The target is a bacterial gamma-glutamylcyclotransferase.

Target sequence: MKHPKVWTFFYGSYINLNVLHQVDLVPEHYEVARLNGFDIQIRPLANLVRSDQHCVYGIVATATHDELKRLYAHAEHVLGGVYLPEAVLTVTPDRAIRPALCYISPSMNTKPAANDYIDRIVGPARKFGFPTWYIDRLERFRP

Starting antibody Fv, with VH and VL each numbered sequentially: VH: EVQLVQSGPELKKPGASVKVSCKASGYTFTDYTMNWVRQAPGQGLEWMGWIEADTGEPTYADDFKGRFVFSLDTSVSTAYLQISSLKAEDTAVYYCERLLHSSNWGQGTLVTVSS VL: DIQVTQSPSSLSASVGDRVTITCITSTDISKSLNWYQQKPGKVPKLLISGANKLQPGVPSRFSGSGSGTDFTLTISSLQPEDVATYYCLQLGLEGSTFGQGTKVEIK

In silico complex, binder last:
């Protein structure tokens, strides 16, 4: 039996499909999505905190558990971030609810983000047409 | 069977107001978003915005922020479009449409604004 | 709002011709695009959802393709009953946008 694919919500530098391809994660399906009830923090890497006043924009994409393991091993090895999966409910453009895995770091030492790391999020965010106010919020994390 | 039945045609003078109704049947009204779409005579379709039937939260396209108000009465499964301070350029057919994989349209309501 | 550019605005073709209509979006919308047909005097009808998913009861001569920013509706062999105006609709998280429409006529 082949490994099952799951929907995963990406909200940091992994919203860039080219970055996913670098670890042989080629999603069979993807679309833009919004996650309500969370707020983004980028200190130094993208992460989420719960907030009933905020939402997060990203993409949902299909991946196997092996693909996700490689991706988040890359995040730990190269970026120093340890991320663990949580189940979340996202909203897709057809107004449907899409359950997804969302990787959130339970402990991250707070540091300023690098400018080039912010660029790696903002560029794809503009490509996917995330709201201007949200892109402006991402820009405020620049050192 | 899903049906969206709209109120009848309206003839109004500039400066008046109009309220178009869209009564839904054949599905659970609060489970779906209701779109409003305008079509001026001889022109294309314009998405005006939507209203979420469970919360009553409206979203308006930029050109429709102001004089256009969406509302609901969930007790009778009905969505409303109110247009205030009517102008001649508001002359159009106004459609309600249920968005999700199965597109369902009301029959349209002609609003004519003339002096 | 996301911009949608539909072309051509009108076309005239013979019965049996292949007809192609395009929509280009200002942002990557993946496959979140629908195609509608509106015959004269009628309400619009959904032909294709999700860029390429043909709706039940729609003739197989209609097809959709594309992902990202470039989308195409194709009528493989134009029939007299296909005289209509065709619209794409971009679906977004914060709203939707119609293309300006393509009026298809028989020569």
């Amino acid at each position: 039996m082949k490994h099952p694919k799951v929907w995963t919500f990406f909200y940091g530098s992994y919203i860039n499909l080219n970055v996913l391809h670098q670890v042989d994660l080629v999603p069979e399906h993807y679309e833009v999505a919004r996650l309500n009830g969370f707020d983004i923090q980028i200190r130094p890497l993208a992460n989420l905190v719960r907030s009933d006043q905020h939402c997060v924009y990203g993409i949902v994409a299909t991946a196997t558990h092996d693909e996700l393991k490689r991706l988040y091993a890359h995040a730990e090895h190269v970026l120093g971030g340890v991320y663990l999966p949580e189940a979340v409910l996202t909203v897709t453009p057809d107004r449907a609810i899409r359950p997804a895995l969302c990787y959130i770091s339970p402990s991250m030492n707070t540091k300023p983000a690098a400018n080039d790391y912010i660029d790696r999020i903002v560029g794809p965010a503009r490509k996917f047409g995330f709201p201007t106010w949200y892109i402006d919020r991402l820009e405020r994390f620049r050192p | 069977e899903v049906q969206l039945v709209q109120s009848g045609p309206e003839l109004k003078k500039p400066g008046a107001s109009v309220k178009v109704s869209c009564k839904a049947s054949g599905y659970t009204f609060t489970d779906y978003t209701m779109n409003w779409v305008r079509q001026a005579p001889g022109q294309g379709l314009e998405w005006m915005g939507w209203i979420e039937a469970d919360t009553g939260e409206p979203t308006y396209a930029d050109d429709f922020k102001g004089r256009f108000v969406f509302s609901l009465d969930t007790s009778v499964s009905t969505a409303y479009l109110q247009i205030s301070s009517l102008k001649a350029e508001d002359t159009a057919v106004y459609y309600c449409e249920r968005l999700l994989h199965s597109s369902n349209w009301g029959q349209g309501t002609l609003v004519t604004v003339s002096s | 709002d996301i911009q949608v550019t539909q072309s051509p605005s009108s076309l005239s073709a013979s019965v049996g011709d292949r007809v192609t209509i395009t929509c280009i979006t200002s942002t990557d919308i993946s496959k979140s695009l629908n195609w509608y047909q509106q015959k004269p005097g009628k309400v619009p009808k959904l032909l294709i959802s999700g860029a390429n998913k043909l709706q039940p009861g729609v003739p197989s001569r209609f097809s959709g393709s594309g992902s990202g920013t470039d989308f195409t509706l194709t009528i493989s062999s134009l029939q007299p009953e296909d005289v209509a105006t065709y619209y794409c609709l971009q679906l977004g998280l914060e709203g939707s946008t119609f293309g300006q429409g393509t009026k298809v006529e028989i020569k």

All structures and binding outcomes here come from computational prediction, not from measurement.

## Mutant 1: VL L93F

VL L93, in CDR-L3, lies against target V32, A33, Y57, T92 and P93, and its backbone hydrogen-bonds to R95. With phenylalanine here, predicted binding is weaker than for the starting design. The ring reaches target R34 and V91 as well, but the bond to R95 disappears, as does a salt bridge from VL D28 to target K127. The larger side chain probably shifts the binder in its site.

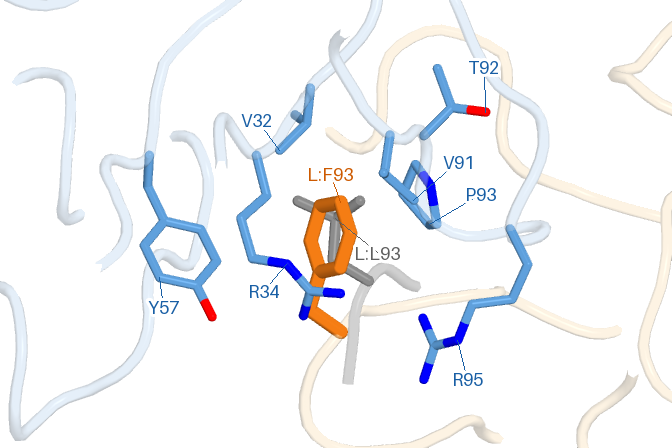
VL L93F near target V32, Y57, P93 and R95, with the old side chain gray, the new one orange and target residues blue. Here and below, any dashes link polar atoms that lie close in one sampled model; the description keeps to bonds found in a majority of the models.

## Mutant 2: VL D28L

VL D28, in CDR-L1, touches target Y30, K127 and F128. It forms a hydrogen bond to Y30, and both a salt bridge and a backbone-to-backbone hydrogen bond with K127. The change to leucine is computed to be strongly favorable and becomes the best design so far. L28 gives up Y30 and the salt bridge but keeps the backbone bond and its packing against K127 and F128. VL S32 also gains a hydrogen bond to target E31. A nonpolar group likely suits the phenyl ring and the lysine's hydrocarbon stem better than a carboxylate, which is costly to strip of water.

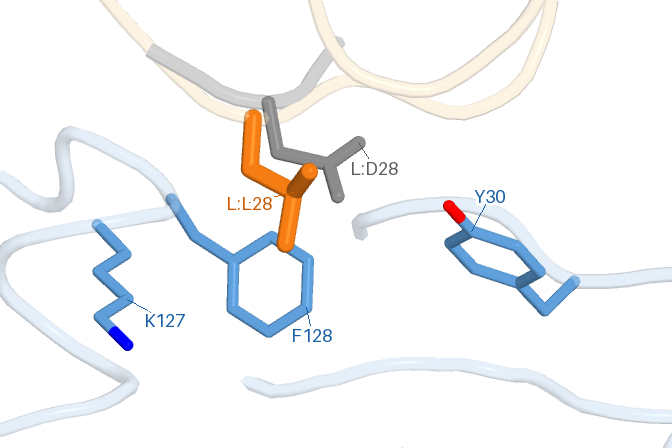
VL D28L with target Y30, K127 and F128.

## Mutant 3: VL G92D

VL G92, in CDR-L3, only grazes target P93. Aspartate scores far below the best design so far. It makes just marginal contact with target P93 and R95, and the VL S32 bond to target E31 is lost. The loop may need glycine's backbone freedom, or may tolerate an unpaired charge poorly.

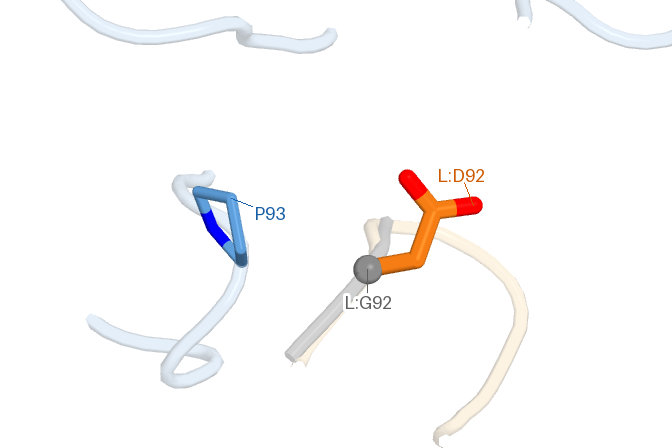
VL G92D beside target P93.

## Mutant 4: VL L28W

VL L28 rests against target K127 and F128. Tryptophan in its place is expected to hurt binding. It keeps its packing and backbone bond with K127 but leaves F128, and VL S32 again loses target E31. The indole seems too bulky to settle where leucine does, so being hydrophobic is not enough.

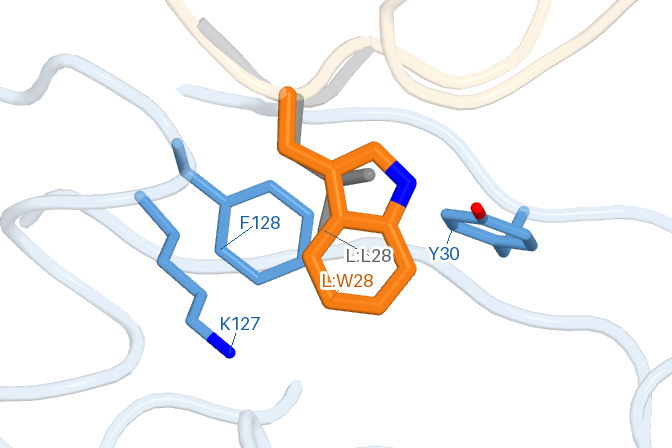
VL L28W with target Y30, K127 and F128.

## Mutant 5: VL L93I

Isoleucine replaces the leucine that sits among target V32, A33, Y57, T92 and P93. The modelled interface deteriorates sharply. I93 retains those neighbors and the backbone bond to R95, and adds R34, yet CDR-L1 loses contacts with target E31, K127 and F128. Branching closer to the backbone may alter how the whole light chain sits.

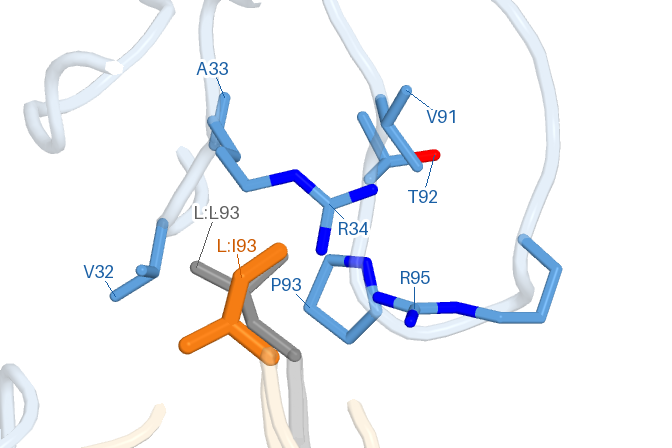
VL L93I among target V32, A33, R34, T92, P93 and R95.

## Mutant 6: VL L91M

VL L91, in CDR-L3, packs against target P93. The methionine mutant scores below the best design so far. M91 hardly reaches the proline, which suggests that a slender, flexible chain covers the ring less well than branched leucine.

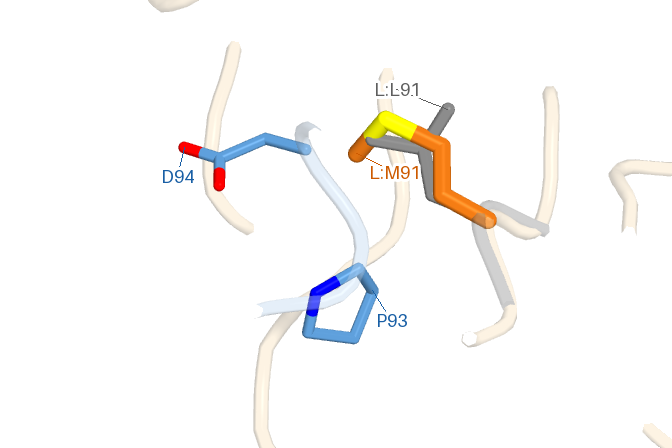
VL L91M next to target P93 and D94.

## Mutant 7: VH W50L

VH W50, in CDR-H2, leans on target R95. Leucine leaves predicted binding about the same and is not kept. L50 still touches R95, VH T33 now joins it there, and VL E94 reaches target P131. The arginine apparently does not need an aromatic partner at this position.

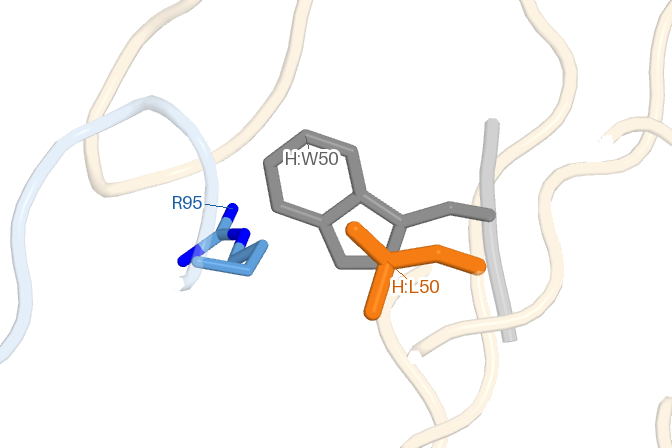
VH W50L beside target R95.

## Mutant 8: VL T27N

VL T27, in CDR-L1, contacts target F128 and G129, where a helix gives way to a loop. With asparagine, predicted binding is stronger, and this mutant, which also carries D28L, becomes the best design so far. N27 keeps both contacts and adds a hydrogen bond to the F128 backbone, while VH T33 comes against target R95. The amide probably reaches a main-chain group at the helix end that the shorter threonine cannot.

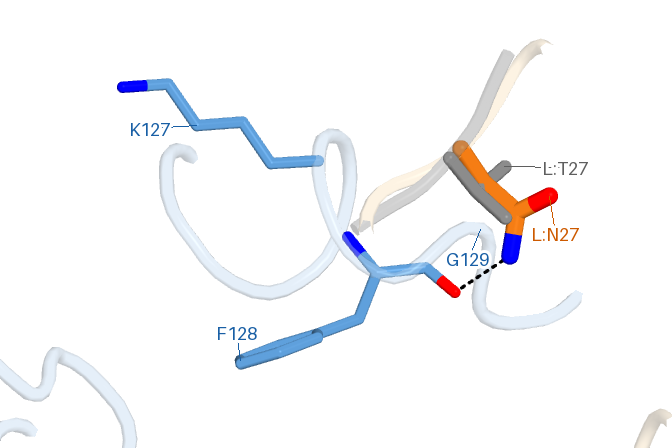
VL T27N with target K127, F128 and G129.

## Mutant 9: VL E94I

VL E94, in CDR-L3, forms a salt bridge with target R34 and both packs against and hydrogen-bonds to Y57. Isoleucine is computed to be highly unfavorable. It loses all of these interactions and touches only target P131. A nonpolar contact appears to be a poor trade for a carboxylate that satisfies two partners.

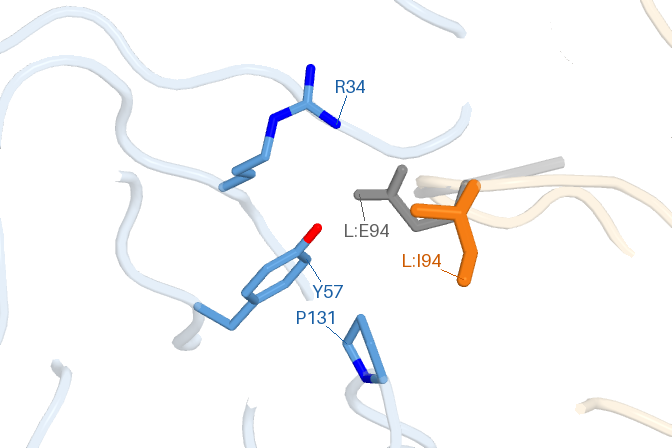
VL E94I with target R34, Y57 and P131.

## Mutant 10: VL S30Q

VL S30, in CDR-L1, sits against target Y30 and E31 and hydrogen-bonds to the Y30 backbone. With glutamine, predicted binding is much weaker. Q30 keeps that bond but contacts target H29 instead of E31, and VL S32 loses its bond to E31. The longer side chain may hold the loop away from this strand.

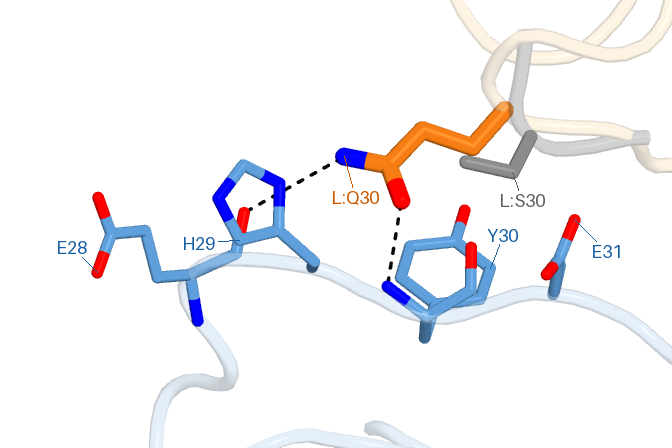
VL S30Q alongside target E28, H29, Y30 and E31.

## Mutant 11: VL L93F

Phenylalanine again replaces the leucine lying against target V32, A33, Y57, T92 and P93, now with VL N27 and L28 present. It scores far below the best design so far. As before, the ring adds target R34 and V91 while the backbone bond to R95 goes. VL N27 also stops packing against target F128, and VL L91 against P93. The extra bulk again seems to unseat neighboring contacts.

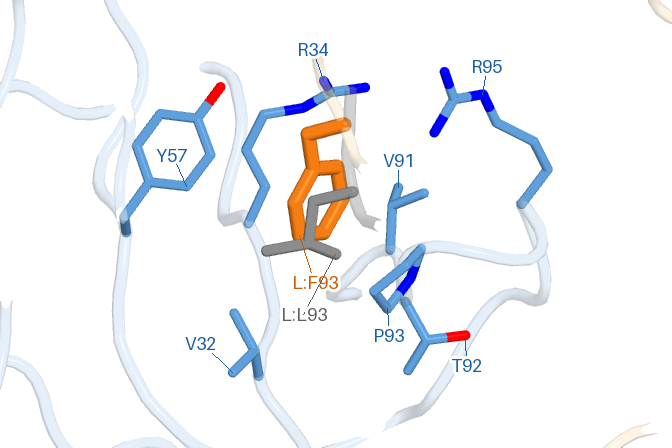
VL L93F among target V32, R34, Y57, V91, T92, P93 and R95.

## Mutant 12: VL E94D

Aspartate shortens by one carbon the acidic side chain that engages target R34 and Y57. The mutation is expected to hurt, though less than isoleucine does. D94 preserves the salt bridge, the hydrogen bond and the packing, so the contacts do not explain the loss. Glutamate may simply reach both partners with better geometry.

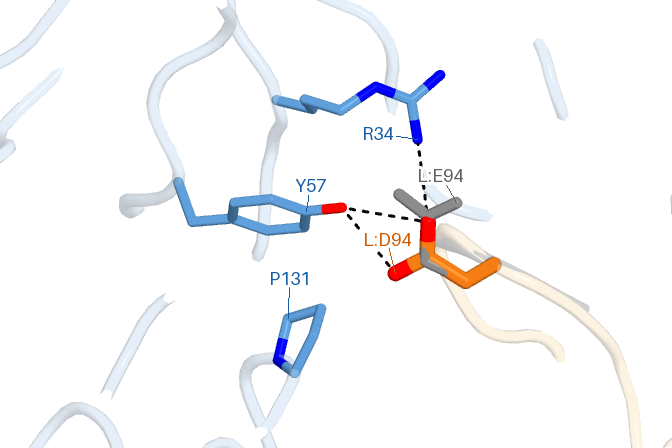
VL E94D with target R34, Y57 and P131.

## Mutant 13: VL S30D

Aspartate replaces the serine that touches target Y30 and E31 and bonds to the Y30 backbone. The modelled interface deteriorates greatly. D30 still touches Y30 but loses the hydrogen bond and the E31 contact, and farther away VH E52 loses its salt bridge with target R95. The carboxylate cannot donate a hydrogen bond as serine can, and E31 may repel it. Together with the glutamine result, this suggests a site for a small, neutral residue.

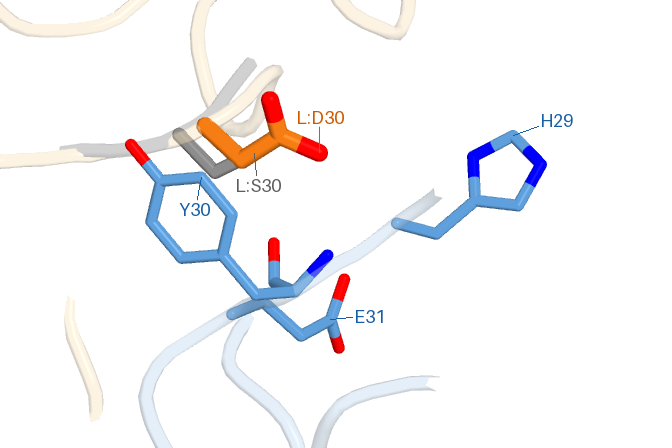
VL S30D alongside target H29, Y30 and E31.

## Mutant 14: VL E94F

Phenylalanine replaces the glutamate paired with target R34 and Y57. The change is computed to be very unfavorable. The complex cannot be modelled with confidence, so no new contacts can be assigned. As with isoleucine, the missing carboxylate is a likely cause.

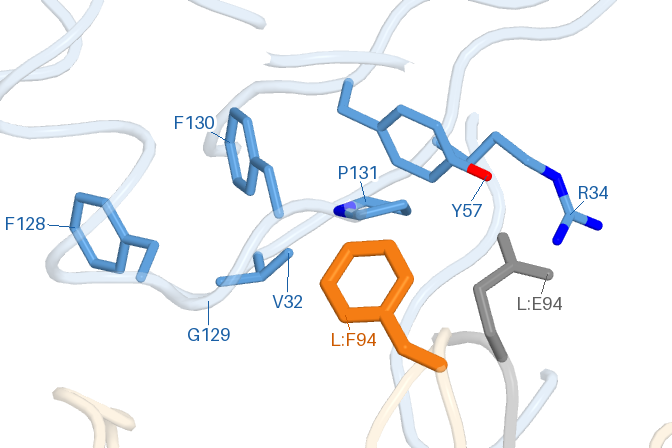
VL E94F with target V32, R34, Y57, F128 and P131.

## Mutant 15: VL L93P

Proline replaces the leucine whose side chain meets target V32, A33, Y57, T92 and P93 and whose backbone bonds to R95. Predicted binding is far weaker, and no reliable binding arrangement emerges. Proline has a shorter reach, lacks a backbone NH and constrains the loop, any of which could spoil the fit that leucine achieves.

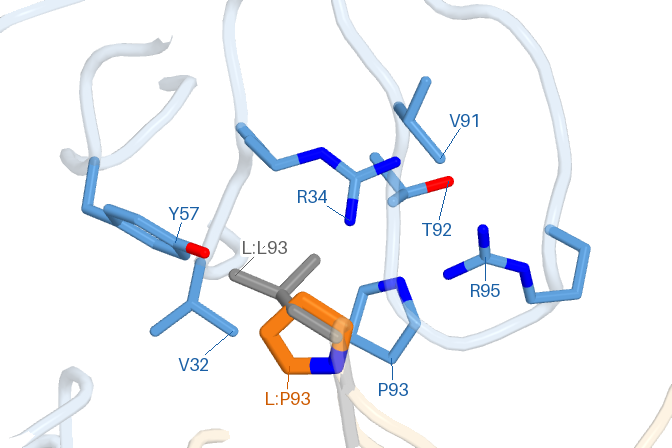
VL L93P laid onto the earlier design's pose, with target V32, Y57, P93 and R95.

## Mutant 16: VH W50D

Aspartate replaces the tryptophan resting on target R95. It scores about level with the best design so far and is not kept. D50 forms a salt bridge with R95, but VH E52 loses its own, so one ion pair seems merely to replace another. With leucine also neutral, this position looks permissive.

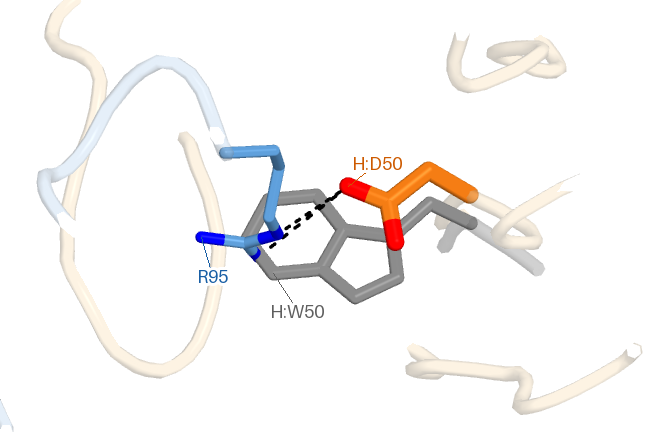
VH W50D beside target R95.

## The resulting design

The best design overall is mutant 8, carrying VL D28L and T27N. It scores far above the start, and its interface is predicted with confidence.

Final sequence: VH: EVQLVQSGPELKKPGASVKVSCKASGYTFTDYTMNWVRQAPGQGLEWMGWIEADTGEPTYADDFKGRFVFSLDTSVSTAYLQISSLKAEDTAVYYCERLLHSSNWGQGTLVTVSS VL: DIQVTQSPSSLSASVGDRVTITCITSNLISKSLNWYQQKPGKVPKLLISGANKLQPGVPSRFSGSGSGTDFTLTISSLQPEDVATYYCLQLGLEGSTFGQGTKVEIK

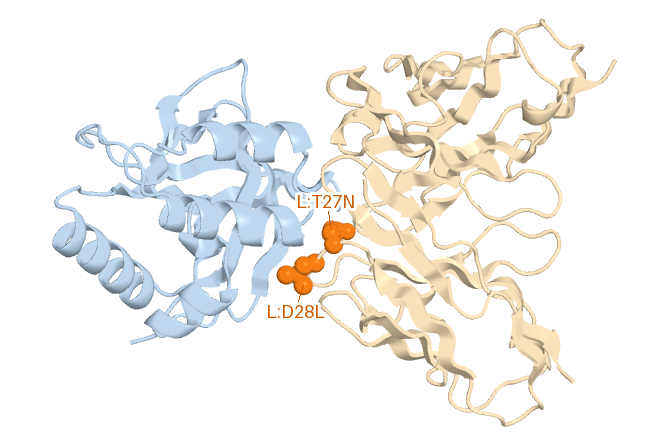
The whole final complex, with the target pale blue, the binder pale orange and the side chains that differ from the start as orange spheres.

## What this target wants from a binder

The predictions favor an interface carried mainly by the light chain. In CDR-L3, they prefer leucine at VL 93, fitted among target V32, A33, Y57, T92 and P93, and glutamate at VL 94 to engage R34 and Y57. Glycine is preferred at VL 92, and leucine at VL 91 to cover target P93.

In CDR-L1, they favor asparagine at VL 27 to bond with the target F128 backbone, a medium-sized hydrophobic residue at VL 28 against K127 and F128, and a small serine at VL 30 beside Y30 and E31. The heavy chain meets target R95 through VH T33, W50 and E52, and target D94 and A96 through VH L100. VH 50 accepts quite different side chains with little predicted effect.

The predictions argue against aromatic bulk at VL 28 and 93, isoleucine or proline at VL 93, aspartate at VL 28, 30 or 92, glutamine at VL 30, and a shorter or nonpolar side chain at VL 94. On this surface, a well-fitting side chain appears to matter more than an extra contact or a salt bridge for its own sake.